Mutating a minibinder against a DUF4625 protein

The starting design is a 65-residue minibinder, a short strand followed by two helices, set against a DUF4625 domain-containing protein from Carboxylicivirga.

Target sequence: MNKKIYRTTLYLIMVVGLLSGSCSKDEPGDSMAPTAVFTSPLTETVYQRGQSIIVNASFEDDNELSHVEVSIEEAQVLKGWNTPWETSEVIELSGKSQNLSAYELFGEAIPMDIKSGVYNLEFMVVDKQFNFANYNMVLTIE

Starting design: QPQNPQYNQYQNQDIPGLSPMEQYMMYKMMREMRRMEMVLERMLLTGDVERELERYLEYQRKRQQ

Co-folded model of the target and the binder:
Amino acid sequence: MNKKIYRTTLYLIMVVGLLSGSCSKDEPGDSMAPTAVFTSPLTETVYQRGQSIIVNASFEDDNELSHVEVSIEEAQVLKGWNTPWETSEVIELSGKSQNLSAYELFGEAIPMDIKSGVYNLEFMVVDKQFNFANYNMVLTIE
Amino acid sequence: QPQNPQYNQYQNQDIPGLSPMEQYMMYKMMREMRRMEMVLERMLLTGDVERELERYLEYQRKRQQ
Repeated sequence: MNKKIYRTTLYLIMVVGLLSGSCSKDEPGDSMAPTAVFTSPLTETVYQRGQSIIVNASFEDDNELSHVEVSIEEAQVLKGWNTPWETSEVIELSGKSQNLSAYELFGEAIPMDIKSGVYNLEFMVVDKQFNFANYNMVLTIE
Repeated sequence: QPQNPQYNQYQNQDIPGLSPMEQYMMYKMMREMRRMEMVLERMLLTGDVERELERYLEYQRKRQQ
């Protein structure tokens, strides 16, 4: 198959994402997403309302870390009297490597008045060039 | 025992002509659409449109602060 045909096919796929047609330039195609390793929380961890979610993690990037965006939301919509827990936080990072040690997530304990159930906790690690990696954990809150 | 993190990981791809920033913004838009879909699902399940709308608007205000 001809290289020009492959390039035309790739161009058509990018036209679907076309909103970037006025993008200044940039094709940093070599940049690598940052990485994270978590000691806590781990997926399938069970918490009680009133406990704190403690983060122990390390983050690394080839270039320079920027931040991690953290959010929690219920994994499935279930009936219940209590409000589902939905909140988020941005934690600033710096350098090519940084740890969080015993970091209290969201700066608070799990609220006592939220719906018990299964939740998705997402960490999106972002570097200064907007490379990113998303890590998702399924937690149970009772 | 798989106590090592079992993550459902997603990350930017090396796509010519589509910058990491553009991919980042598209991913955040997809996350927001998924959140709106969950709000709609709660409205249908509970029948309480006003409560779910109020909760969604409060969440959006906090994120914009």

Every structure and binding outcome here comes from prediction, not measurement. The binder's strand pairs with the target strand at Phe132 and Asn134. Its first helix lays Tyr24 and Tyr27 on target Met124 and Phe132, then runs basic side chains past several target glutamates. Its second helix rests near target Thr83. This is the first working design, and only a predicted improvement replaces it.

1. Tyrosine 7 to tryptophan, leucine 18 to phenylalanine, arginine 42 to serine. Loop residue Tyr7 touches target Tyr135 and Asn136, Leu18 has no lasting contact, and Arg42 pairs with target Glu74 and Glu86. Predicted recognition is about equal to the working design's. Trp7 reaches further, to target Phe38 and Phe123, while Ser42 loses both salt bridges, so gain and loss may cancel.

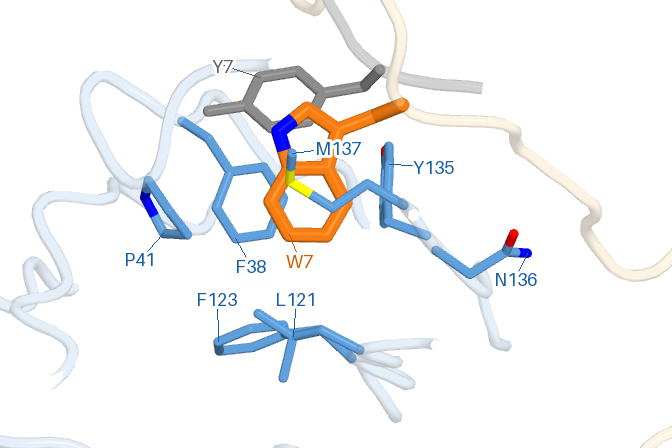
Tyrosine 7 to tryptophan, with the old side chain gray, the new one orange, and target residues including Phe38, Phe123 and Tyr135 blue. Only one of the repeated predictions is pictured each time, with dashes for its possible hydrogen bonds; the description keeps to bonds found in a majority of the models.

2. Glutamine 11 to arginine, arginine 35 to leucine, leucine 45 to glutamate. On the target, these respectively touch Ala33 and Ala133, pair with Glu73 and Glu86, and cover Val77 to Lys79. Predicted affinity holds steady. Arg11 adds a hydrogen bond to target Tyr135, perhaps offsetting the salt bridges lost at position 35.

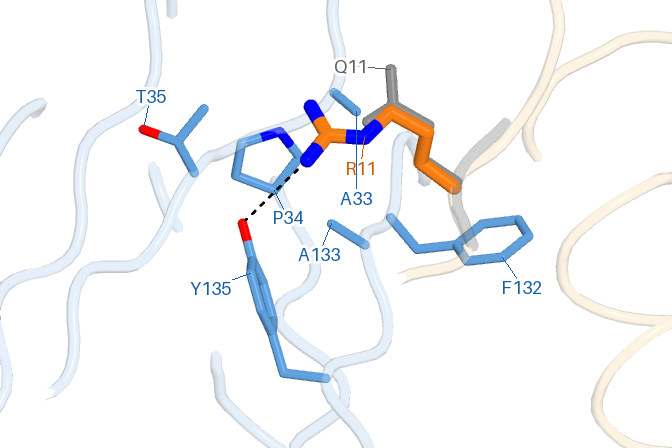
Glutamine 11 to arginine beside target Ala33, Ala133 and Tyr135.

3. Glutamine 9 to isoleucine, on the strand against target Tyr135: modelled binding improves, and this becomes the working design. Ile9 keeps the same partner, but the pose shifts and binder Tyr7 hydrogen-bonds to the backbone of target Phe38. The benefit may lie in how the strand sits rather than in any one contact.

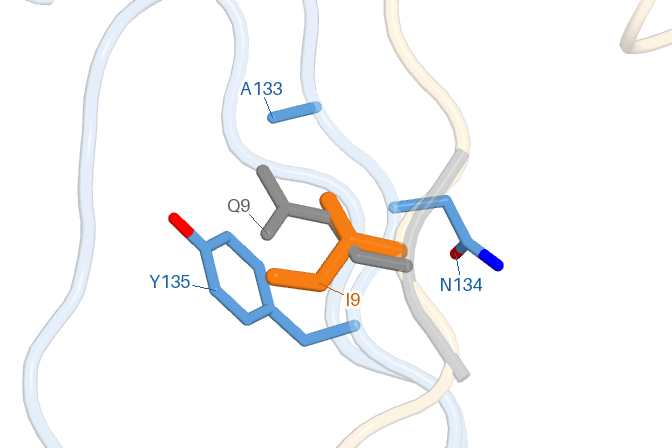
Glutamine 9 to isoleucine near target Asn134 and Tyr135.

4. Proline 20 to lysine, glutamine 23 to aspartate, glutamate 37 to aspartate, all in the first helix. Pro20 touches target Asn131, Gln23 lies on target Phe132, and Glu37 has no regular partner. Predicted recognition is far poorer. Lys20 bonds to target Asn131 while binder Asn12 loses its bond there, and Asp23 only grazes Phe132. Either disturbance could be costly.

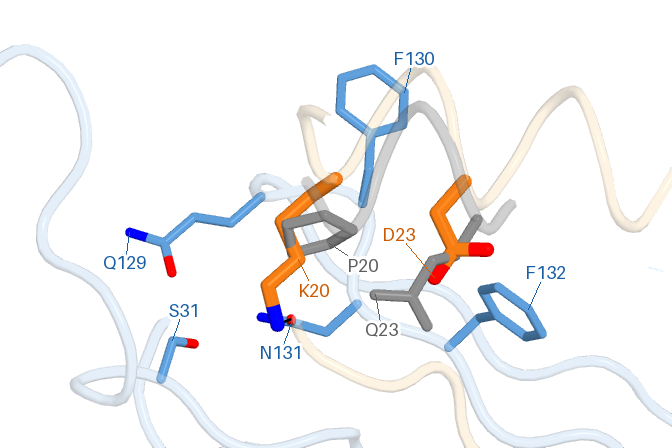
Proline 20 to lysine and glutamine 23 to aspartate near target Phe130, Asn131 and Phe132.

5. Asparagine 12 to tyrosine, tyrosine 24 to histidine, arginine 34 to aspartate. Asn12 hydrogen-bonds to target Ser31, Asn131 and Phe132, Tyr24 covers the hydrophobic patch around target Met124, and Arg34 lacks a steady partner. Computed affinity declines sharply. The binder cannot be placed reliably, so its new contacts are unknown. Altering two well-connected residues together is a plausible cause.

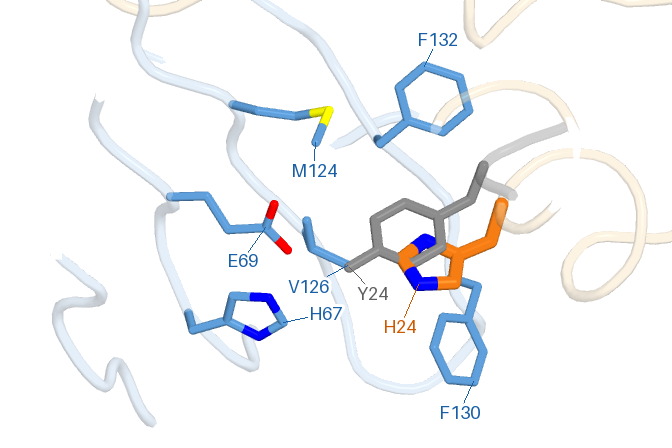
Tyrosine 24 to histidine, overlaid on the earlier pose, near target Glu69, Met124 and Phe132.

6. Proline 20 to serine, beside target Asn131: predicted binding holds steady. Ser20 hydrogen-bonds to target Asn131 and the Gln129 backbone, bonds that may do little more than replace those to water.

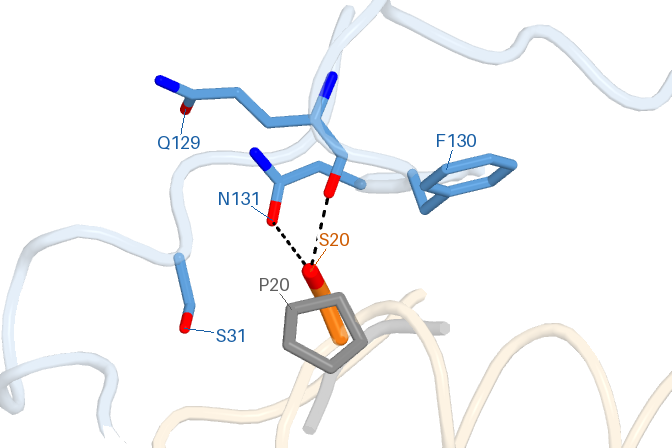
Proline 20 to serine beside target Gln129 and Asn131.

7. Tyrosine 7 to arginine, leucine 45 to glutamate, arginine 55 to glutamate. Tyr7 lies on target Phe38, Tyr135 and Met137, Leu45 touches target Val77, and Arg55 bonds to target Thr83. Recognition is predicted to be poorer. All three replacements scarcely reach the target, and the pose and strand pairing shift. Lost hydrophobic packing probably contributes, though no mutation is isolated.

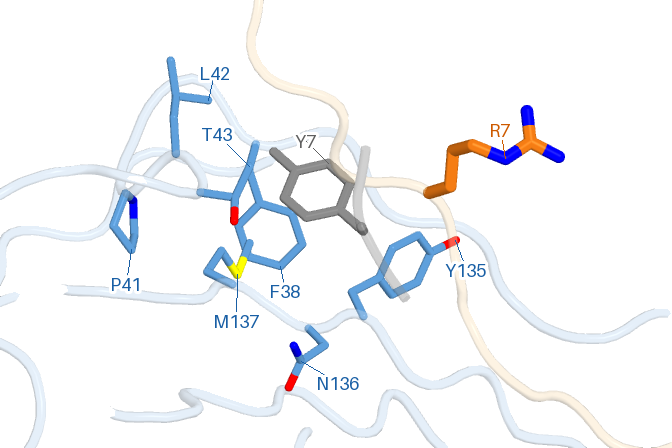
Tyrosine 7 to arginine near target Phe38, Tyr135 and Met137.

8. Tyrosine 24 to phenylalanine. The tyrosine bonds to target Glu69 and covers target Met124, Val126, Phe130 and Phe132. Expected affinity is about unchanged. Phe24 loses the hydrogen bond but keeps the hydrophobic contacts, suggesting that the ring matters more than its hydroxyl.

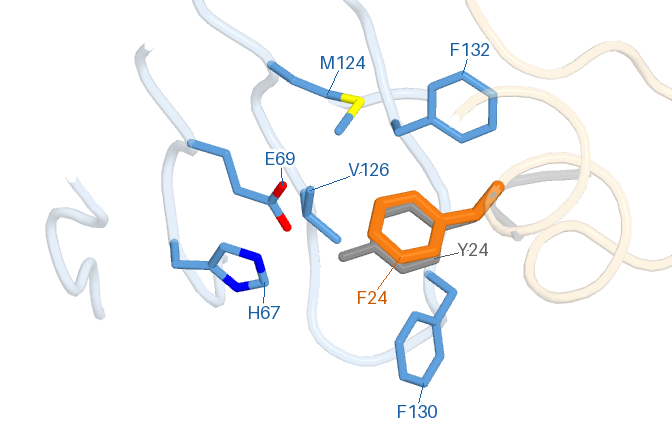
Tyrosine 24 to phenylalanine among target Glu69, Met124, Val126 and Phe132.

9. Isoleucine 9 to asparagine, arginine 31 to lysine, glutamate 37 to arginine. Ile9 touches target Tyr135, Arg31 pairs with target Glu73 and Glu122, and Glu37 is unengaged. Modelled binding stays level. Lys31 keeps the Glu122 bridge and Arg37 finds no partner. In a shifted pose, Asn9 hydrogen-bonds to target Asn134, possibly making up for lost packing.

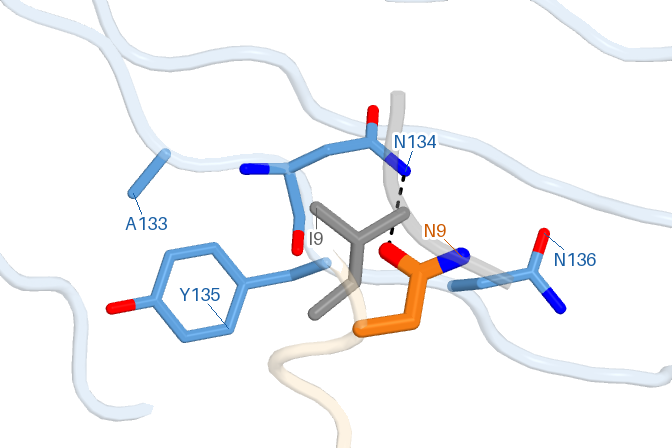
Isoleucine 9 to asparagine beside target Asn134 and Tyr135.

10. Glutamate 37 to aspartate, alone, at a position without stable target contact. Predicted recognition roughly matches the working design's, despite a new salt bridge to target Arg7. The decline in design 4 therefore probably involves its other mutations.

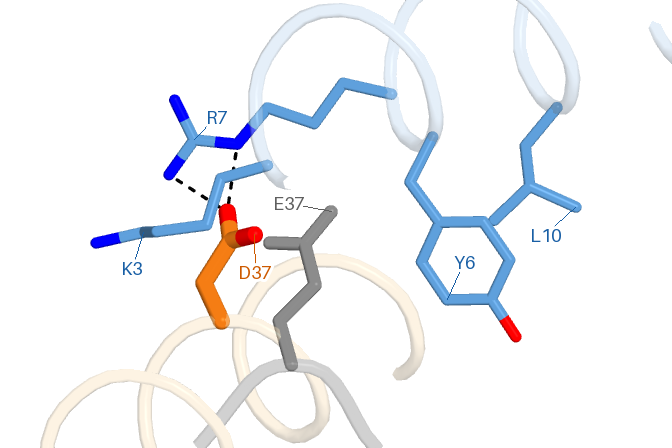
Glutamate 37 to aspartate near target Arg7 and Leu10.

11. Glutamate 37 to methionine removes the charge from the same unengaged position. Computed affinity holds steady. Met37 makes no lasting contact either, so this site appears tolerant.

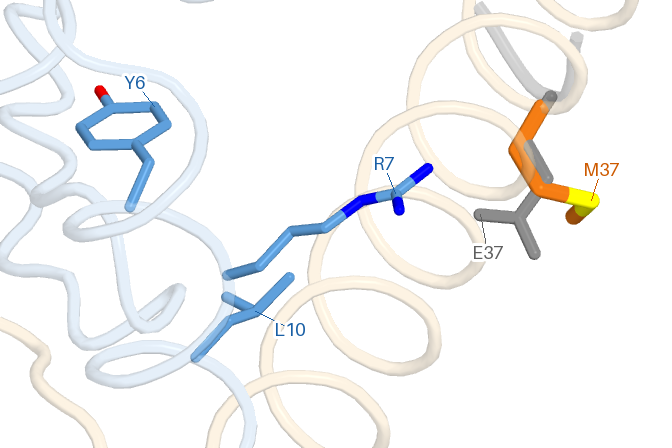
Glutamate 37 to methionine near target Tyr6, Arg7 and Leu10.

12. Glutamine 6 to glycine, lysine 28 to arginine, arginine 31 to lysine. Gln6 brushes target Thr43, Lys28 pairs with target Glu69, and Arg31 with target Glu73 and Glu122. Predicted binding improves, and all three are carried forward. Gly6 touches only lightly, Arg28 keeps the Glu69 bridge, and Lys31 keeps Glu122 while bonding to target Asn134. The exchanged basic residues may fit better, but the credit cannot be divided.

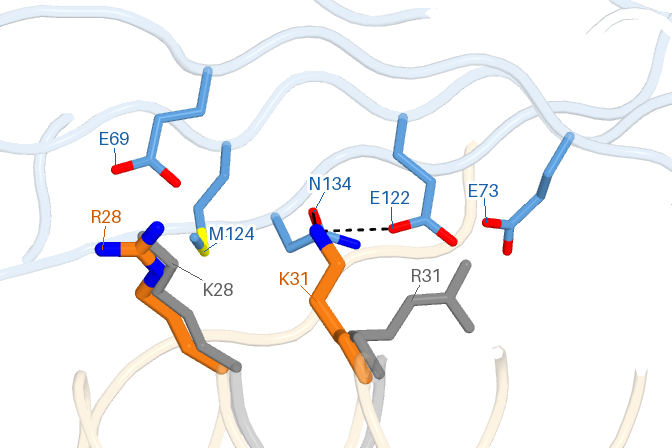
Arginine 31 to lysine and lysine 28 to arginine near target Glu69, Glu122 and Asn134.

13. Asparagine 4 to glutamine. This loop residue bonds to the backbone of target Ala36 and Phe38. Modelled recognition is about the same. The longer Gln4 gives up the Ala36 bond and lies against target Val37, Phe38 and Tyr135, apparently an even trade.

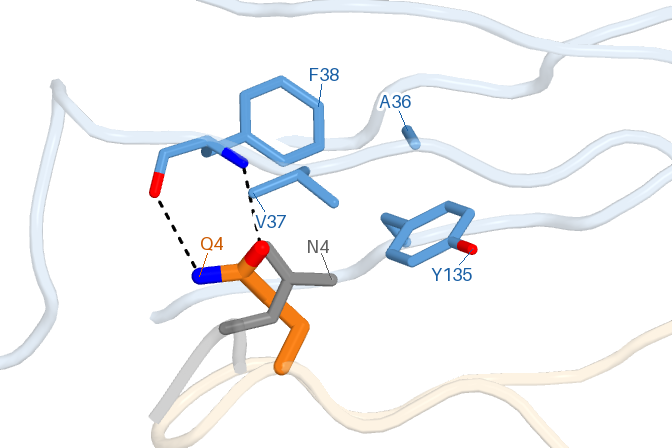
Asparagine 4 to glutamine beside target Ala36, Val37 and Phe38.

14. Tyrosine 7 to leucine, methionine 21 to leucine, glutamate 41 to arginine. Tyr7 occupies the patch around target Phe38, Met21 touches target Phe130, and Glu41 pairs with target Lys3 and touches Val77. Predicted affinity holds steady. Arg41 retains only Val77, while both leucines stay on their patches, where aliphatic packing seems sufficient.

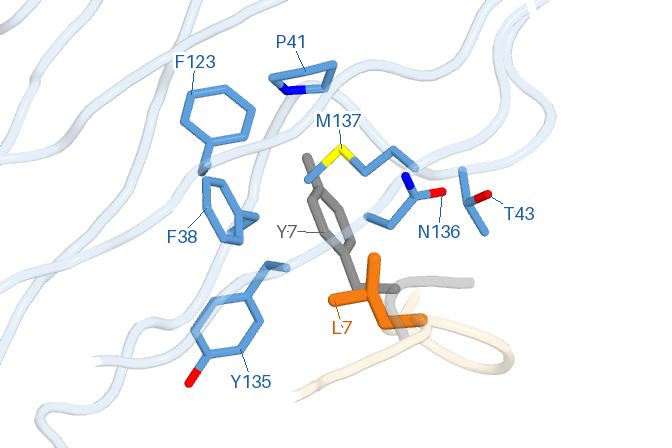
Tyrosine 7 to leucine near target Phe38, Tyr135 and Met137.

15. Glutamine 13 to leucine, at a loop position with no steady target contact: modelled binding deteriorates. Leu13 has no partner either. Elsewhere, binder Gln23 leaves target Phe132 and binder Lys31 loses its bond to target Asn134. The effect may be indirect, as local contacts do not explain it.

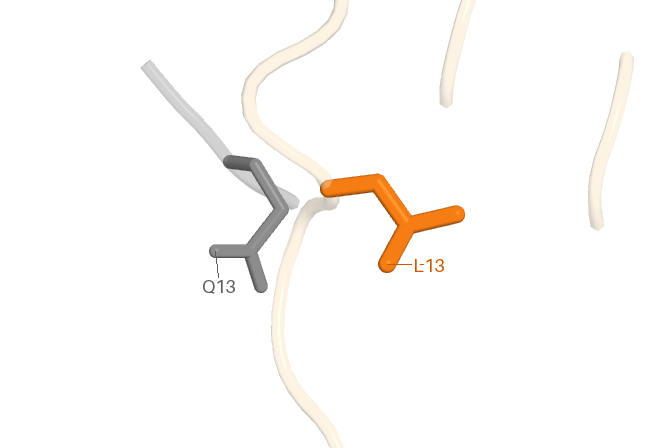
Glutamine 13 to leucine, with the old binder overlaid on the new pose and no target residue close enough to draw.

16. Glutamate 41 to leucine. The glutamate pairs with target Lys3 and touches target Val77. Predicted recognition is essentially unchanged. Leu41 keeps only Val77, which suggests that this salt bridge is dispensable.

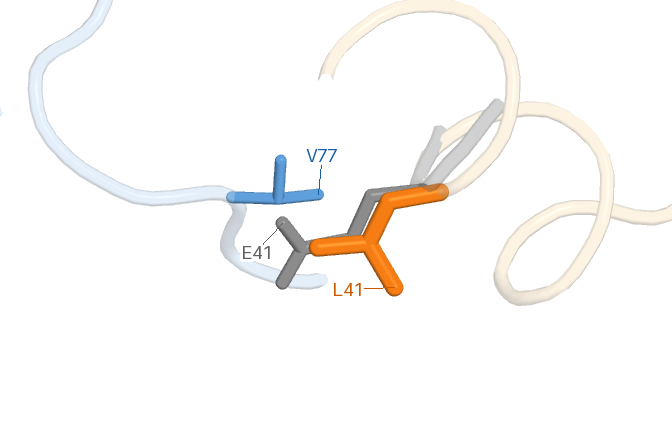
Glutamate 41 to leucine beside target Val77, with the old binder overlaid on the new pose.

17. Asparagine 4 to glutamine, leucine 44 to glutamate, arginine 51 to glycine. Asn4 bonds to target Ala36 and Phe38, Leu44 is unengaged, and Arg51 in the second helix bonds to target Thr83. Computed affinity improves, and all three enter the working design. Glu44 pairs with target Lys3, Gly51 loses contact, and binder Met36 and Leu40 settle against the target's N-terminal helix. Gln4 behaves as in design 13, where it is neutral, so the gain probably needs one or both other mutations.

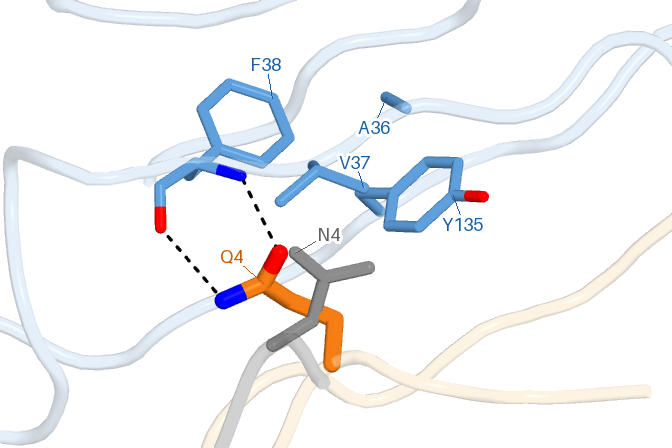
Asparagine 4 to glutamine near target Val37, Phe38 and Tyr135, with the old binder overlaid on the new pose.

18. Tyrosine 27 to histidine, methionine 43 to tyrosine, leucine 45 to arginine. Tyr27 covers target Met124 and Phe132 and bonds to Asn134, Met43 skims the target's N-terminal region, and Leu45 touches target Leu78 and Lys79. Predicted binding deteriorates. His27 loses Met124 and the hydrogen bond, Tyr43 has no stable partner, and Arg45 moves to target Val77. Reduced coverage of the central patch is one likely contributor.

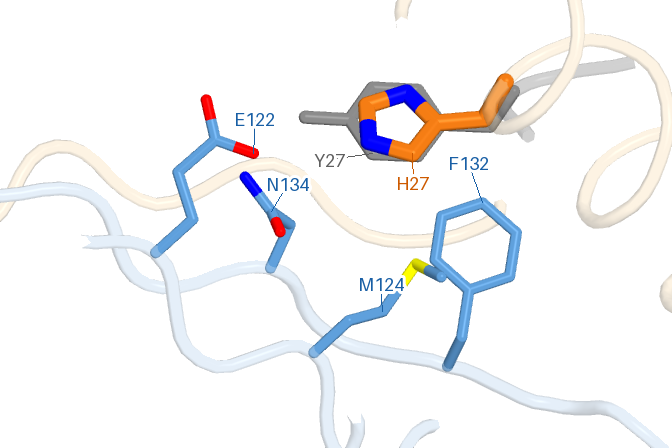
Tyrosine 27 to histidine near target Met124, Phe132 and Asn134.

Design 17 is the best overall, with a confidently modelled interface and far better predicted binding than the start. It carries Ile9 from design 3, Gly6, Arg28 and Lys31 from design 12, and its own Gln4, Glu44 and Gly51.

Final design: QPQQPGYNIYQNQDIPGLSPMEQYMMYRMMKEMRRMEMVLERMELTGDVEGELERYLEYQRKRQQ

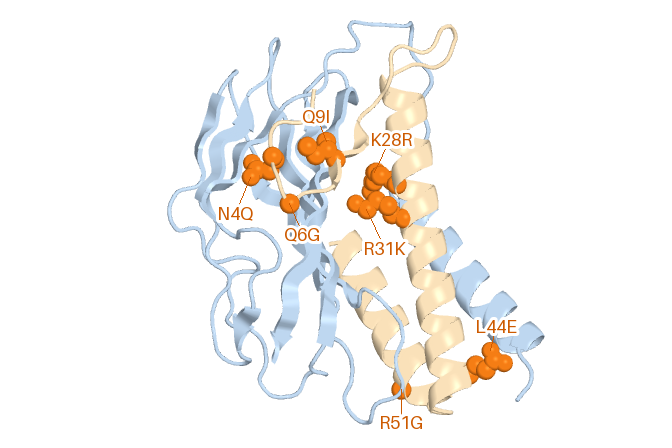
The final complex, with the target pale blue, the binder pale orange, and side chains that differ from the start as orange spheres.

The predictions favor a binder whose residues 8 to 12 pair with the target strand from Phe132 to Asn136. Isoleucine does better than glutamine at position 9, and Asn12 closes the pairing with hydrogen bonds. Binder position 7 suits a sizeable hydrophobic side chain facing target Phe38 and Met137. Positions 24 and 27 suit large aromatic rings over target Met124 and Phe132, with the hydroxyl optional at 24.

Around that core, the favored design has basic residues at 28, 31, 35 and 42 facing target glutamates, although variants lacking the charge at 35 or 42 hold level alongside other changes. Binder Met36, Leu40 and Glu44 meet the target's N-terminal helix, while positions 37 and 41 are permissive. The predictions argue against leucine at 13 and, less certainly because these come in combinations, against arginine at 7, tyrosine at 12, aspartate at 23, and histidine at 24 or 27.